# Mutating a nanobody against an archaeal DUF86 protein

The target was a DUF86 domain-containing protein from Archaea, possibly a single domain of a longer chain. Its binding site lay mostly on helices and mixed charged, polar and hydrophobic side chains. The binder was a 117-residue nanobody, numbered sequentially rather than by an antibody scheme.

Target sequence: MKRKFRLFLKDILDNGEKIHLFIGSMGYDDFCRDEKTIYAVARCLEIIGESVAYIPEEFRKEHPTVPWSDLKSFRNQVIHKYWNLDLEILWDIIQNYIDPLKEEIGKILDEEE

Starting nanobody: QVQLVESGGGLVQAGGSLRLSCAASGIDVKYSSMAWYRQDPGKQRALVARIYTRMPPIYDDSVKGRFTISRDNAKNTVHLQMNSLKPEDTAVYYCNAIDADGTEEYWGQGTQVTVSS

Backbone model:
Amino acid sequence: MKRKFRLFLKDILDNGEKIHLFIGSMGYDDFCRDEKTIYAVARCLEIIGESVAYIPEEFRKEHPTVPWSDLKSFRNQVIHKYWNLDLEILWDIIQNYIDPLKEEIGKILDEEE
Amino acid sequence: QVQLVESGGGLVQAGGSLRLSCAASGIDVKYSSMAWYRQDPGKQRALVARIYTRMPPIYDDSVKGRFTISRDNAKNTVHLQMNSLKPEDTAVYYCNAIDADGTEEYWGQGTQVTVSS
């Protein structure tokens, strides 16, 4: 049976890759000075969090190594960005979640051939 | 059947401490994004602290250095240690959870914290 939600898994992976591309070799201080990159990364995180809702609950339960709860909560962080955005927190999300997320979603997509 | 039950609120003098607890059932706090929110009369709930599964907790600027969120996985409980309390910290405090698979967001009933001058 084909998995119709594969496109949303690809969206998560693609936006994780975009974050990596946008940041490049930037350190934290450079990131904080680059308003375009901040907005682009924040949008990527918002899309990642929104995409969770389109992946069936039973599928998510089958893949508990993906931190679905944390991914969903990223949207809350992005929604508040221009009144209370903490760039250190945004940077920490990127540094702690993006590479493991790309790896786990990549494995899932390979298994779904 | 998810339940979040807050406790530990009450009346305290400024400079004092309180420890809020959120006992969870129907979800596993180890794998859940957990938070404390506060609500002032006539306002929307505001984030106080959030504990993620893979990074250090985050805090609202007004409570950094004074409040600490933590989880006790064995008791399936999340705590908010509130030190150096100020009258401005007076509010109803709510436990919040997003379940492990990201499907649902849950709220407790709230616990009143009142800090007198």

At the outset, CDR1 touched the target's S69, CDR2 reached from target T65 to Y97, and CDR3 lay near target R60 and S69. Every structure and binding outcome here came from computation, and none from measurement. Each mutant was made from the best design so far, the baseline, and compared with it.

## A100M

The binder's A100, in CDR3, formed a backbone-to-backbone hydrogen bond with the target's S69. Changing it to methionine had a negative predicted effect. The mutant could not be placed reliably on the target, so the cause was uncertain, though a long side chain may have crowded the closely paired backbones.

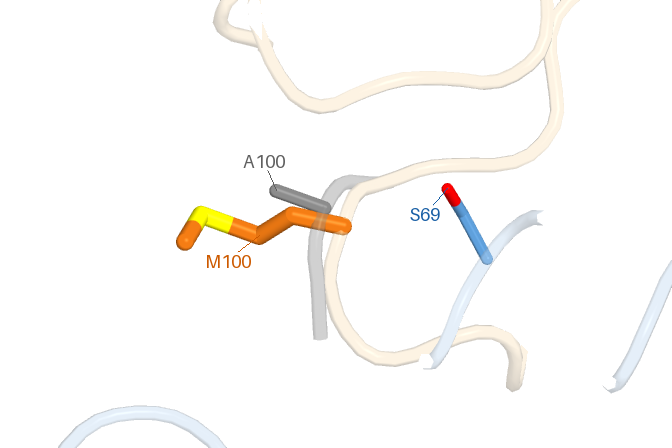
A100M beside target S69, with the old side chain in gray, the new one in orange and target residues in blue. Dashes in these pictures mark polar contacts in a single prediction; a bond that most other predictions lack is treated as absent in the text.

## S33K

In CDR1, S33 rested against the target's S69 and shared a backbone hydrogen bond with it. With lysine there, the predicted effect was strongly negative. No trustworthy complex emerged, perhaps because a long, charged side chain did not fit where serine had.

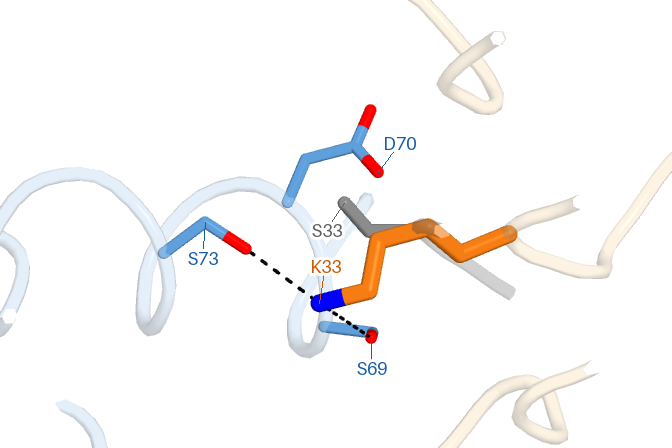
S33K with target S69, D70 and S73.

## R50N

R50, in CDR2, leaned on the target's S73 without hydrogen bonding to it. The predicted effect of asparagine was strongly positive, and this mutant became the baseline. N50 hydrogen bonded to target S73 and Q77, while the binder's S33 gained a hydrogen bond to S73 and its framework L47 met Q77. A short amide, able to both donate and accept hydrogen bonds, probably suited this uncharged polar patch better than a long cation.

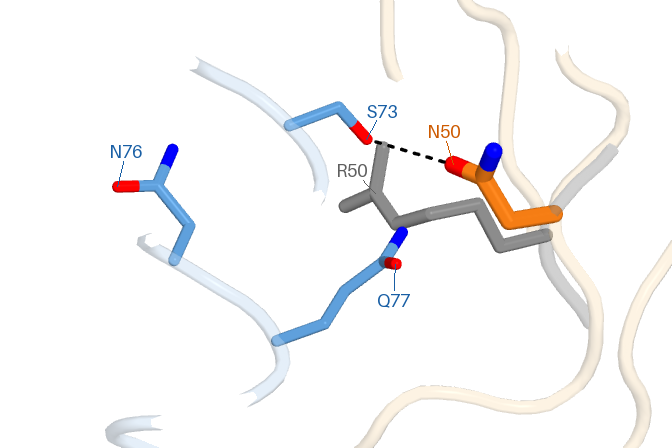
R50N with target S73, N76 and Q77.

## Y52F

The CDR2 residue Y52 lay against the target's D70 and hydrogen bonded to its Q77. Removing the hydroxyl was neutral in the prediction, so tyrosine stayed. F52 touched target D70, S73 and F74, but the hydrogen bond was gone and the binder's N50 no longer nestled against Q77. The gains and losses may have cancelled.

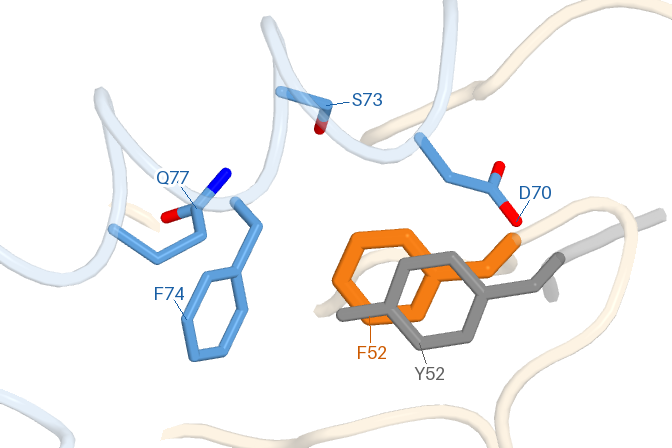
Y52F with target D70, S73, F74 and Q77.

## D101T

D101, in CDR3, formed a salt bridge with the target's K61 and a backbone hydrogen bond with its R60, but also sat near the like charge of target E57. Threonine had a positive predicted effect and was carried forward. T101 kept the backbone bond and fitted against E57, R60 and K61. Relieving repulsion at this position plausibly outweighed the lost salt bridge, even though the binder's D99 now approached E57 and its A100 lost the backbone bond to target S69.

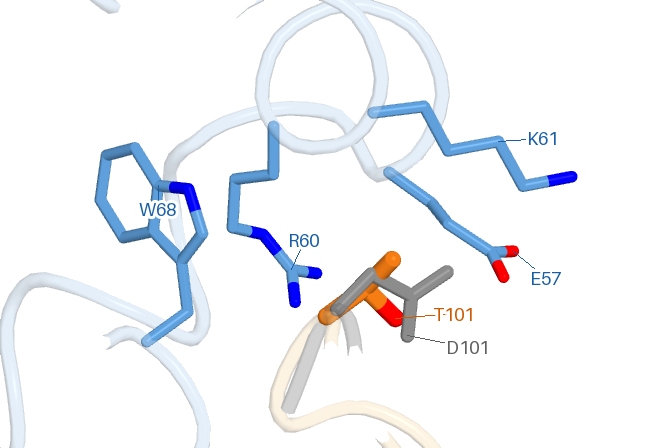
D101T with target E57, R60, K61 and W68.

## Y52F with T101 present

In this baseline, Y52 touched the target's D70, S73 and F74 and still hydrogen bonded to Q77. Phenylalanine again gave a neutral predicted effect and was not kept. The ring held its contacts, and the binder's framework Y37 picked up a hydrogen bond to Q77, possibly offsetting the missing hydroxyl and the looser fit of binder N50 against Q77.

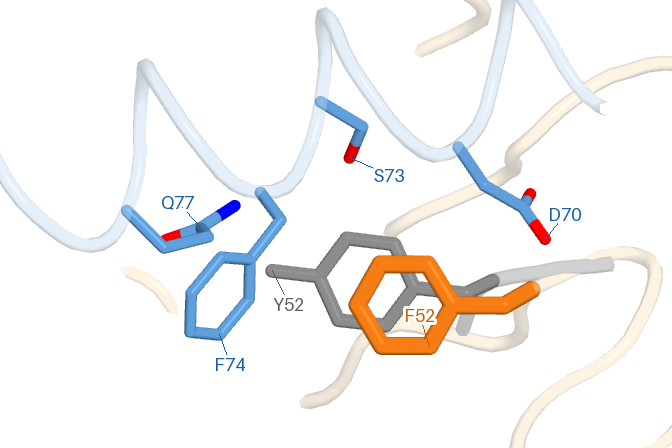
Y52F with target D70, S73, F74 and Q77.

## G102F

G102, in CDR3, only grazed the target's R60, W68, S69 and K72. Putting phenylalanine there produced a large negative predicted effect. The mutant had no dependable binding position. Glycine's light contacts may have reflected a lack of room, or the loop may have needed a backbone shape that glycine adopts most easily.

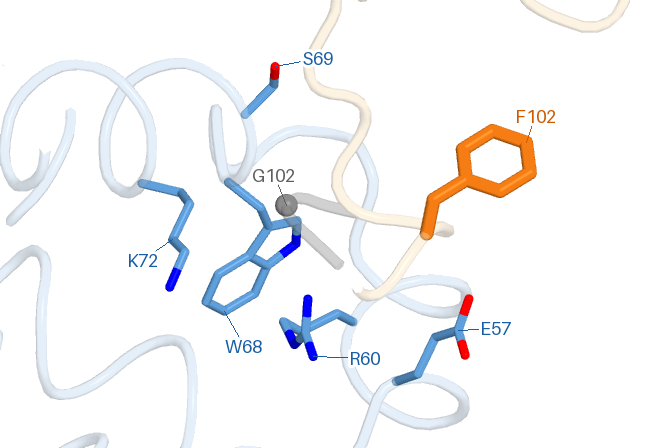
G102F laid onto the earlier design's pose, with target E57, R60, W68, S69 and K72.

## G102D

The same glycine, skimming target R60, W68, S69 and K72, was changed to aspartate. The predicted effect was sharply negative. D102 only brushed target E57 and R60, and the binder's N50 lost its hydrogen bond to target S73. An acid near E57 could have been unfavorable, but the shared result with phenylalanine suggested that adding a side chain was itself the problem.

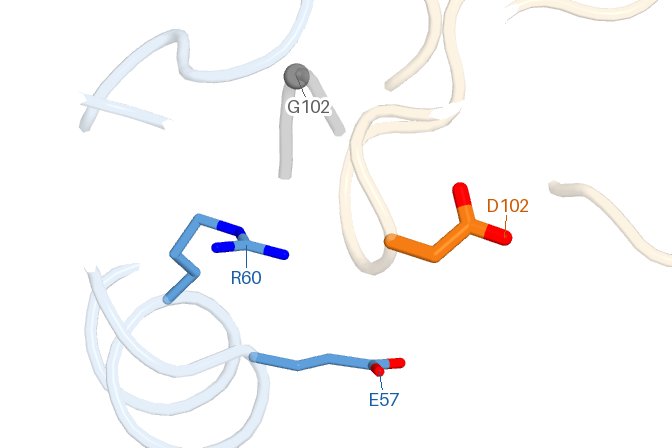
G102D with target E57 and R60, with the old binder laid onto the new pose.

## T53R and M55F

Both mutations lay in CDR2. T53 hydrogen bonded to the target's D70, including through its backbone, and M55 touched target D70, F74, I93 and Y97. Together they had a positive predicted effect, and both entered the baseline.

R53 kept the backbone bond to D70, lay along target P67 and hydrogen bonded to the backbone of target P64 and V66. F55 retained methionine's partners and added a backbone bond to D70. Among the changes elsewhere, the binder's P56 met target D92, and its Y52 lost the hydrogen bond to target Q77. Arginine's reach likely suited the loop's carbonyls, and a rigid ring the hydrophobic patch, but neither mutation could be credited alone.

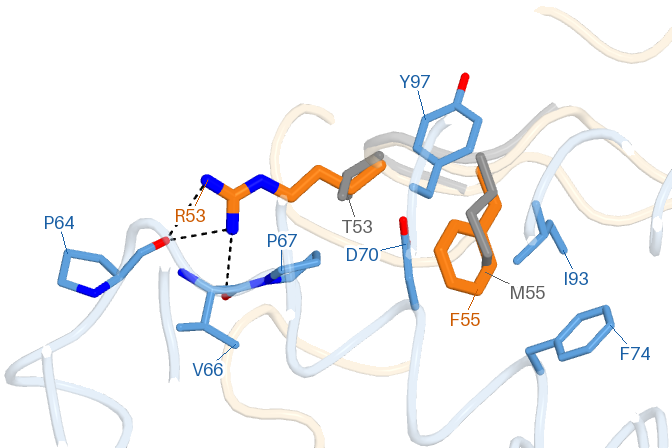
T53R and M55F with target P64, V66, P67, D70, F74, I93 and Y97.

## S33V

By now, S33 in CDR1 touched the target's S69 and hydrogen bonded to its S73. For valine, the predicted effect was heavily negative, and the complex could not be modelled with confidence. Valine is branched and lacks a hydroxyl. Taken with lysine, this suggested a tight space suited to a small polar residue.

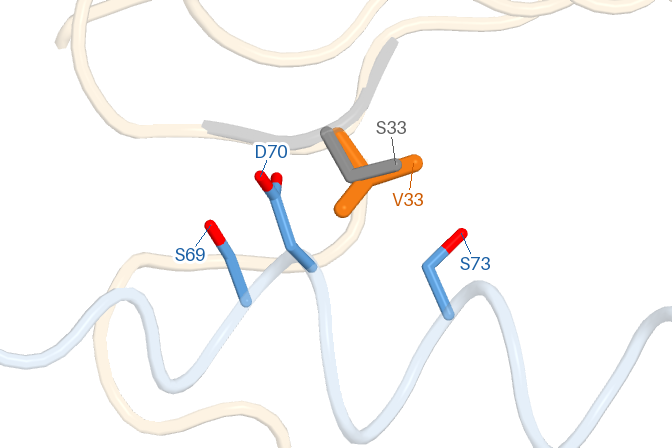
S33V laid onto the earlier design's pose, with target S69, D70 and S73.

## Y52F with R53 and F55 present

Y52 now lay against the target's D70, S73 and F74 with no hydrogen bond to Q77. This time the predicted effect of phenylalanine was positive, and F52 joined the baseline. Its contacts matched tyrosine's, so they did not explain the gain. Possibly the hydroxyl had become a burden once it lacked a partner, which would also fit the neutral results when it had one.

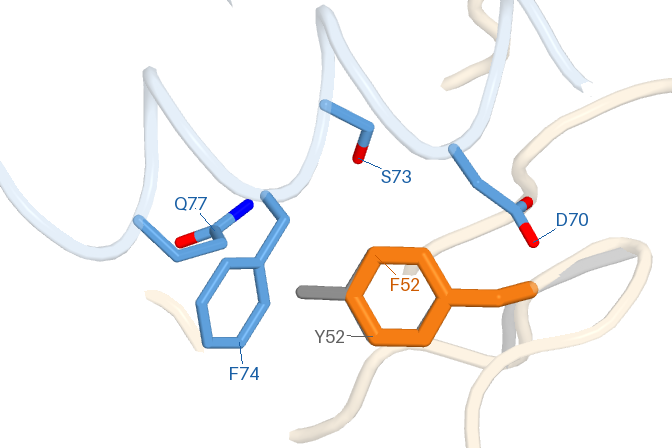
Y52F with target D70, S73, F74 and Q77.

## F52S

The F52 ring in CDR2 covered target D70, S73 and F74. Shrinking it to serine was strongly negative in the prediction. S52 scarcely reached D70 and S73, and the neighboring binder R53 lost its hold on target V66 and P67. The ring had probably both filled space and braced the loop.

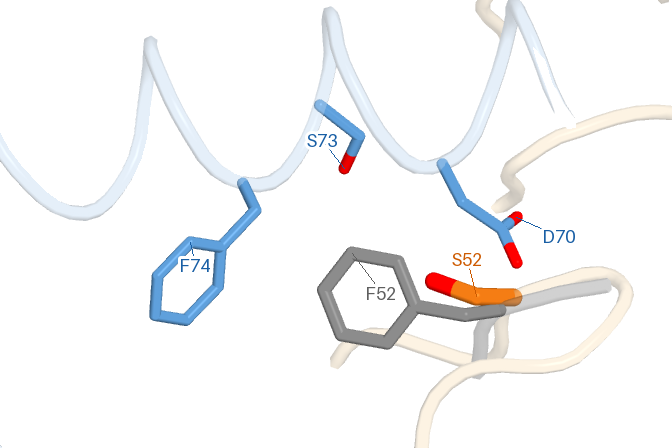
F52S with target D70, S73 and F74.

## F52L

Leucine was next to replace the ring that met target D70, S73 and F74. A large negative predicted effect followed. Of these partners L52 kept only D70, and the binder's N50 lost its hydrogen bonds to target S73 and Q77. Hydrophobicity alone was apparently no substitute for a flat aromatic face.

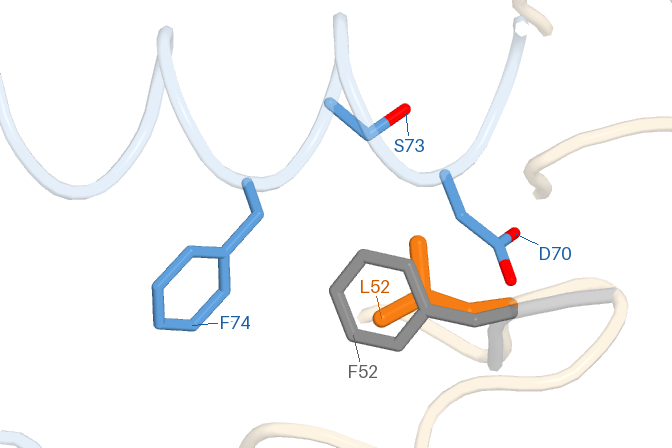
F52L with target D70, S73 and F74.

## F55T

F55, in CDR2, sat among the target's D70, F74, I93 and Y97 and made a backbone hydrogen bond to D70. Threonine's predicted effect was strongly negative. T55 touched only target N96 and Y97, while the binder's P56 left target I89 and D92 and its R54 lost a salt bridge to target E104. A short polar side chain likely could not fill the patch that methionine and phenylalanine had both reached.

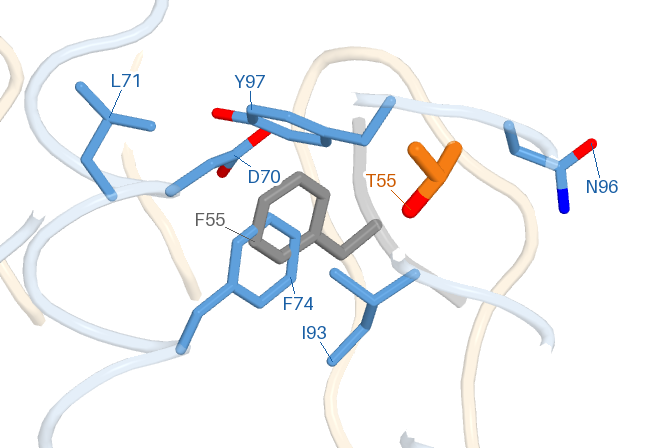
F55T with target D70, L71, F74, I93, N96 and Y97.

## P56S

P56, also in CDR2, rested on the target's I89, D92, I93 and Y97. Exchanging it for serine had a markedly negative predicted effect. S56 hydrogen bonded to D92 but gave up proline's packing. That bond probably could not repay the loss of a nonpolar ring that also stiffened the loop.

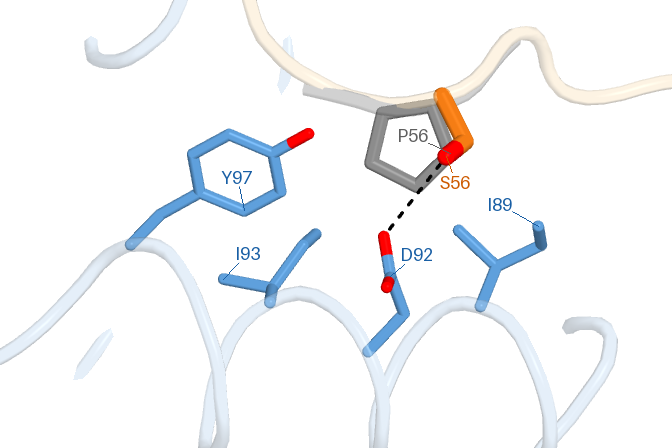
P56S with target I89, D92, I93 and Y97.

## F52W

Tryptophan enlarged the CDR2 ring lying against target D70, S73 and F74. The predicted effect was negative, and by a wide margin. W52 kept those contacts and even hydrogen bonded to S73, but the binder's R53 left target P67 and its R54 lost the salt bridge to target E104. The bigger ring may have displaced the rest of the loop.

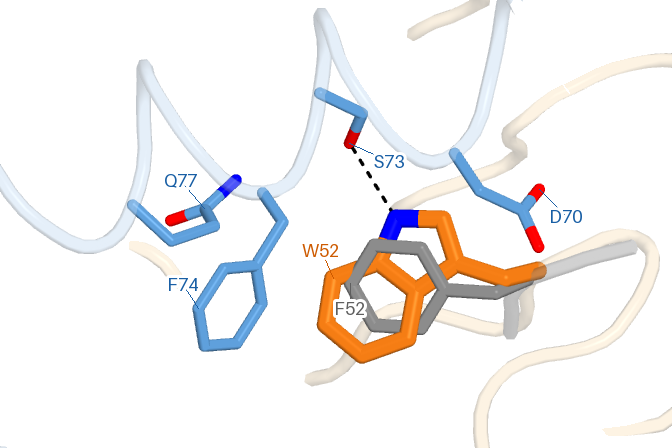
F52W with target D70, S73, F74 and Q77.

## F55N and G102V

This mutant changed F55 in CDR2, which contacted target D70, F74, I93 and Y97, and G102 in CDR3, which lightly touched target V52, R60, W68, S69 and K72. The pair had a strongly negative predicted effect, and no reliable complex was obtained. Earlier mutants made either mutation a plausible cause, but their shares could not be separated.

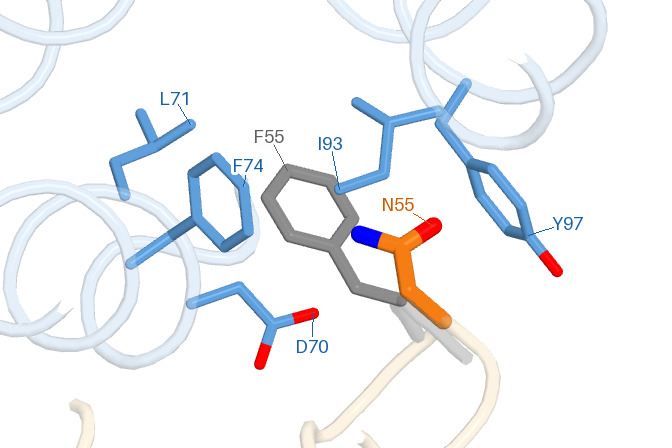
F55N laid onto the earlier design's pose, with target D70, L71, F74, I93 and Y97.

## The resulting design

The best design carried R50N, Y52F, T53R, M55F and D101T. Its interface was modelled confidently, and the combined predicted effect relative to the start was strongly positive.

Final nanobody: QVQLVESGGGLVQAGGSLRLSCAASGIDVKYSSMAWYRQDPGKQRALVANIFRRFPPIYDDSVKGRFTISRDNAKNTVHLQMNSLKPEDTAVYYCNAIDATGTEEYWGQGTQVTVSS

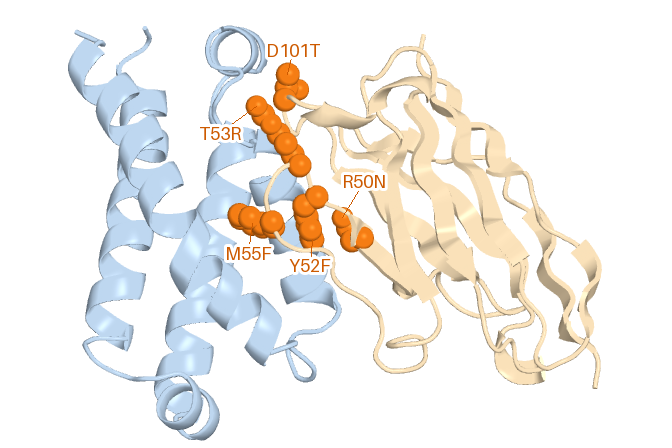
The whole final complex, with the target in pale blue, the binder in pale orange and the side chains that differ from the start as orange spheres.

## What this target wants from a binder

The predictions favored an interface carried largely by CDR2. Binder position 50 suited a short amide bonding to target S73 and Q77. Position 52 suited a single aromatic ring over target D70, S73 and F74, with phenylalanine preferred once tyrosine's hydroxyl had no partner. A large hydrophobic residue at 55 and proline at 56 covered the patch around target I93 and Y97. Arginine at 53, tested only alongside F55, reached the backbone of target P64 and V66, while the unmutated binder R54 paired with target E104.

Elsewhere, the predictions favored small residues near target S69, namely serine at binder position 33, alanine at 100 and glycine at 102. Neutral threonine was preferred to aspartate at 101, beside target E57. They argued against enlarging positions 33, 100 or 102, putting a nonaromatic or oversized residue at 52, and placing small polar residues at 55 or 56, even when the swap offered a new hydrogen bond.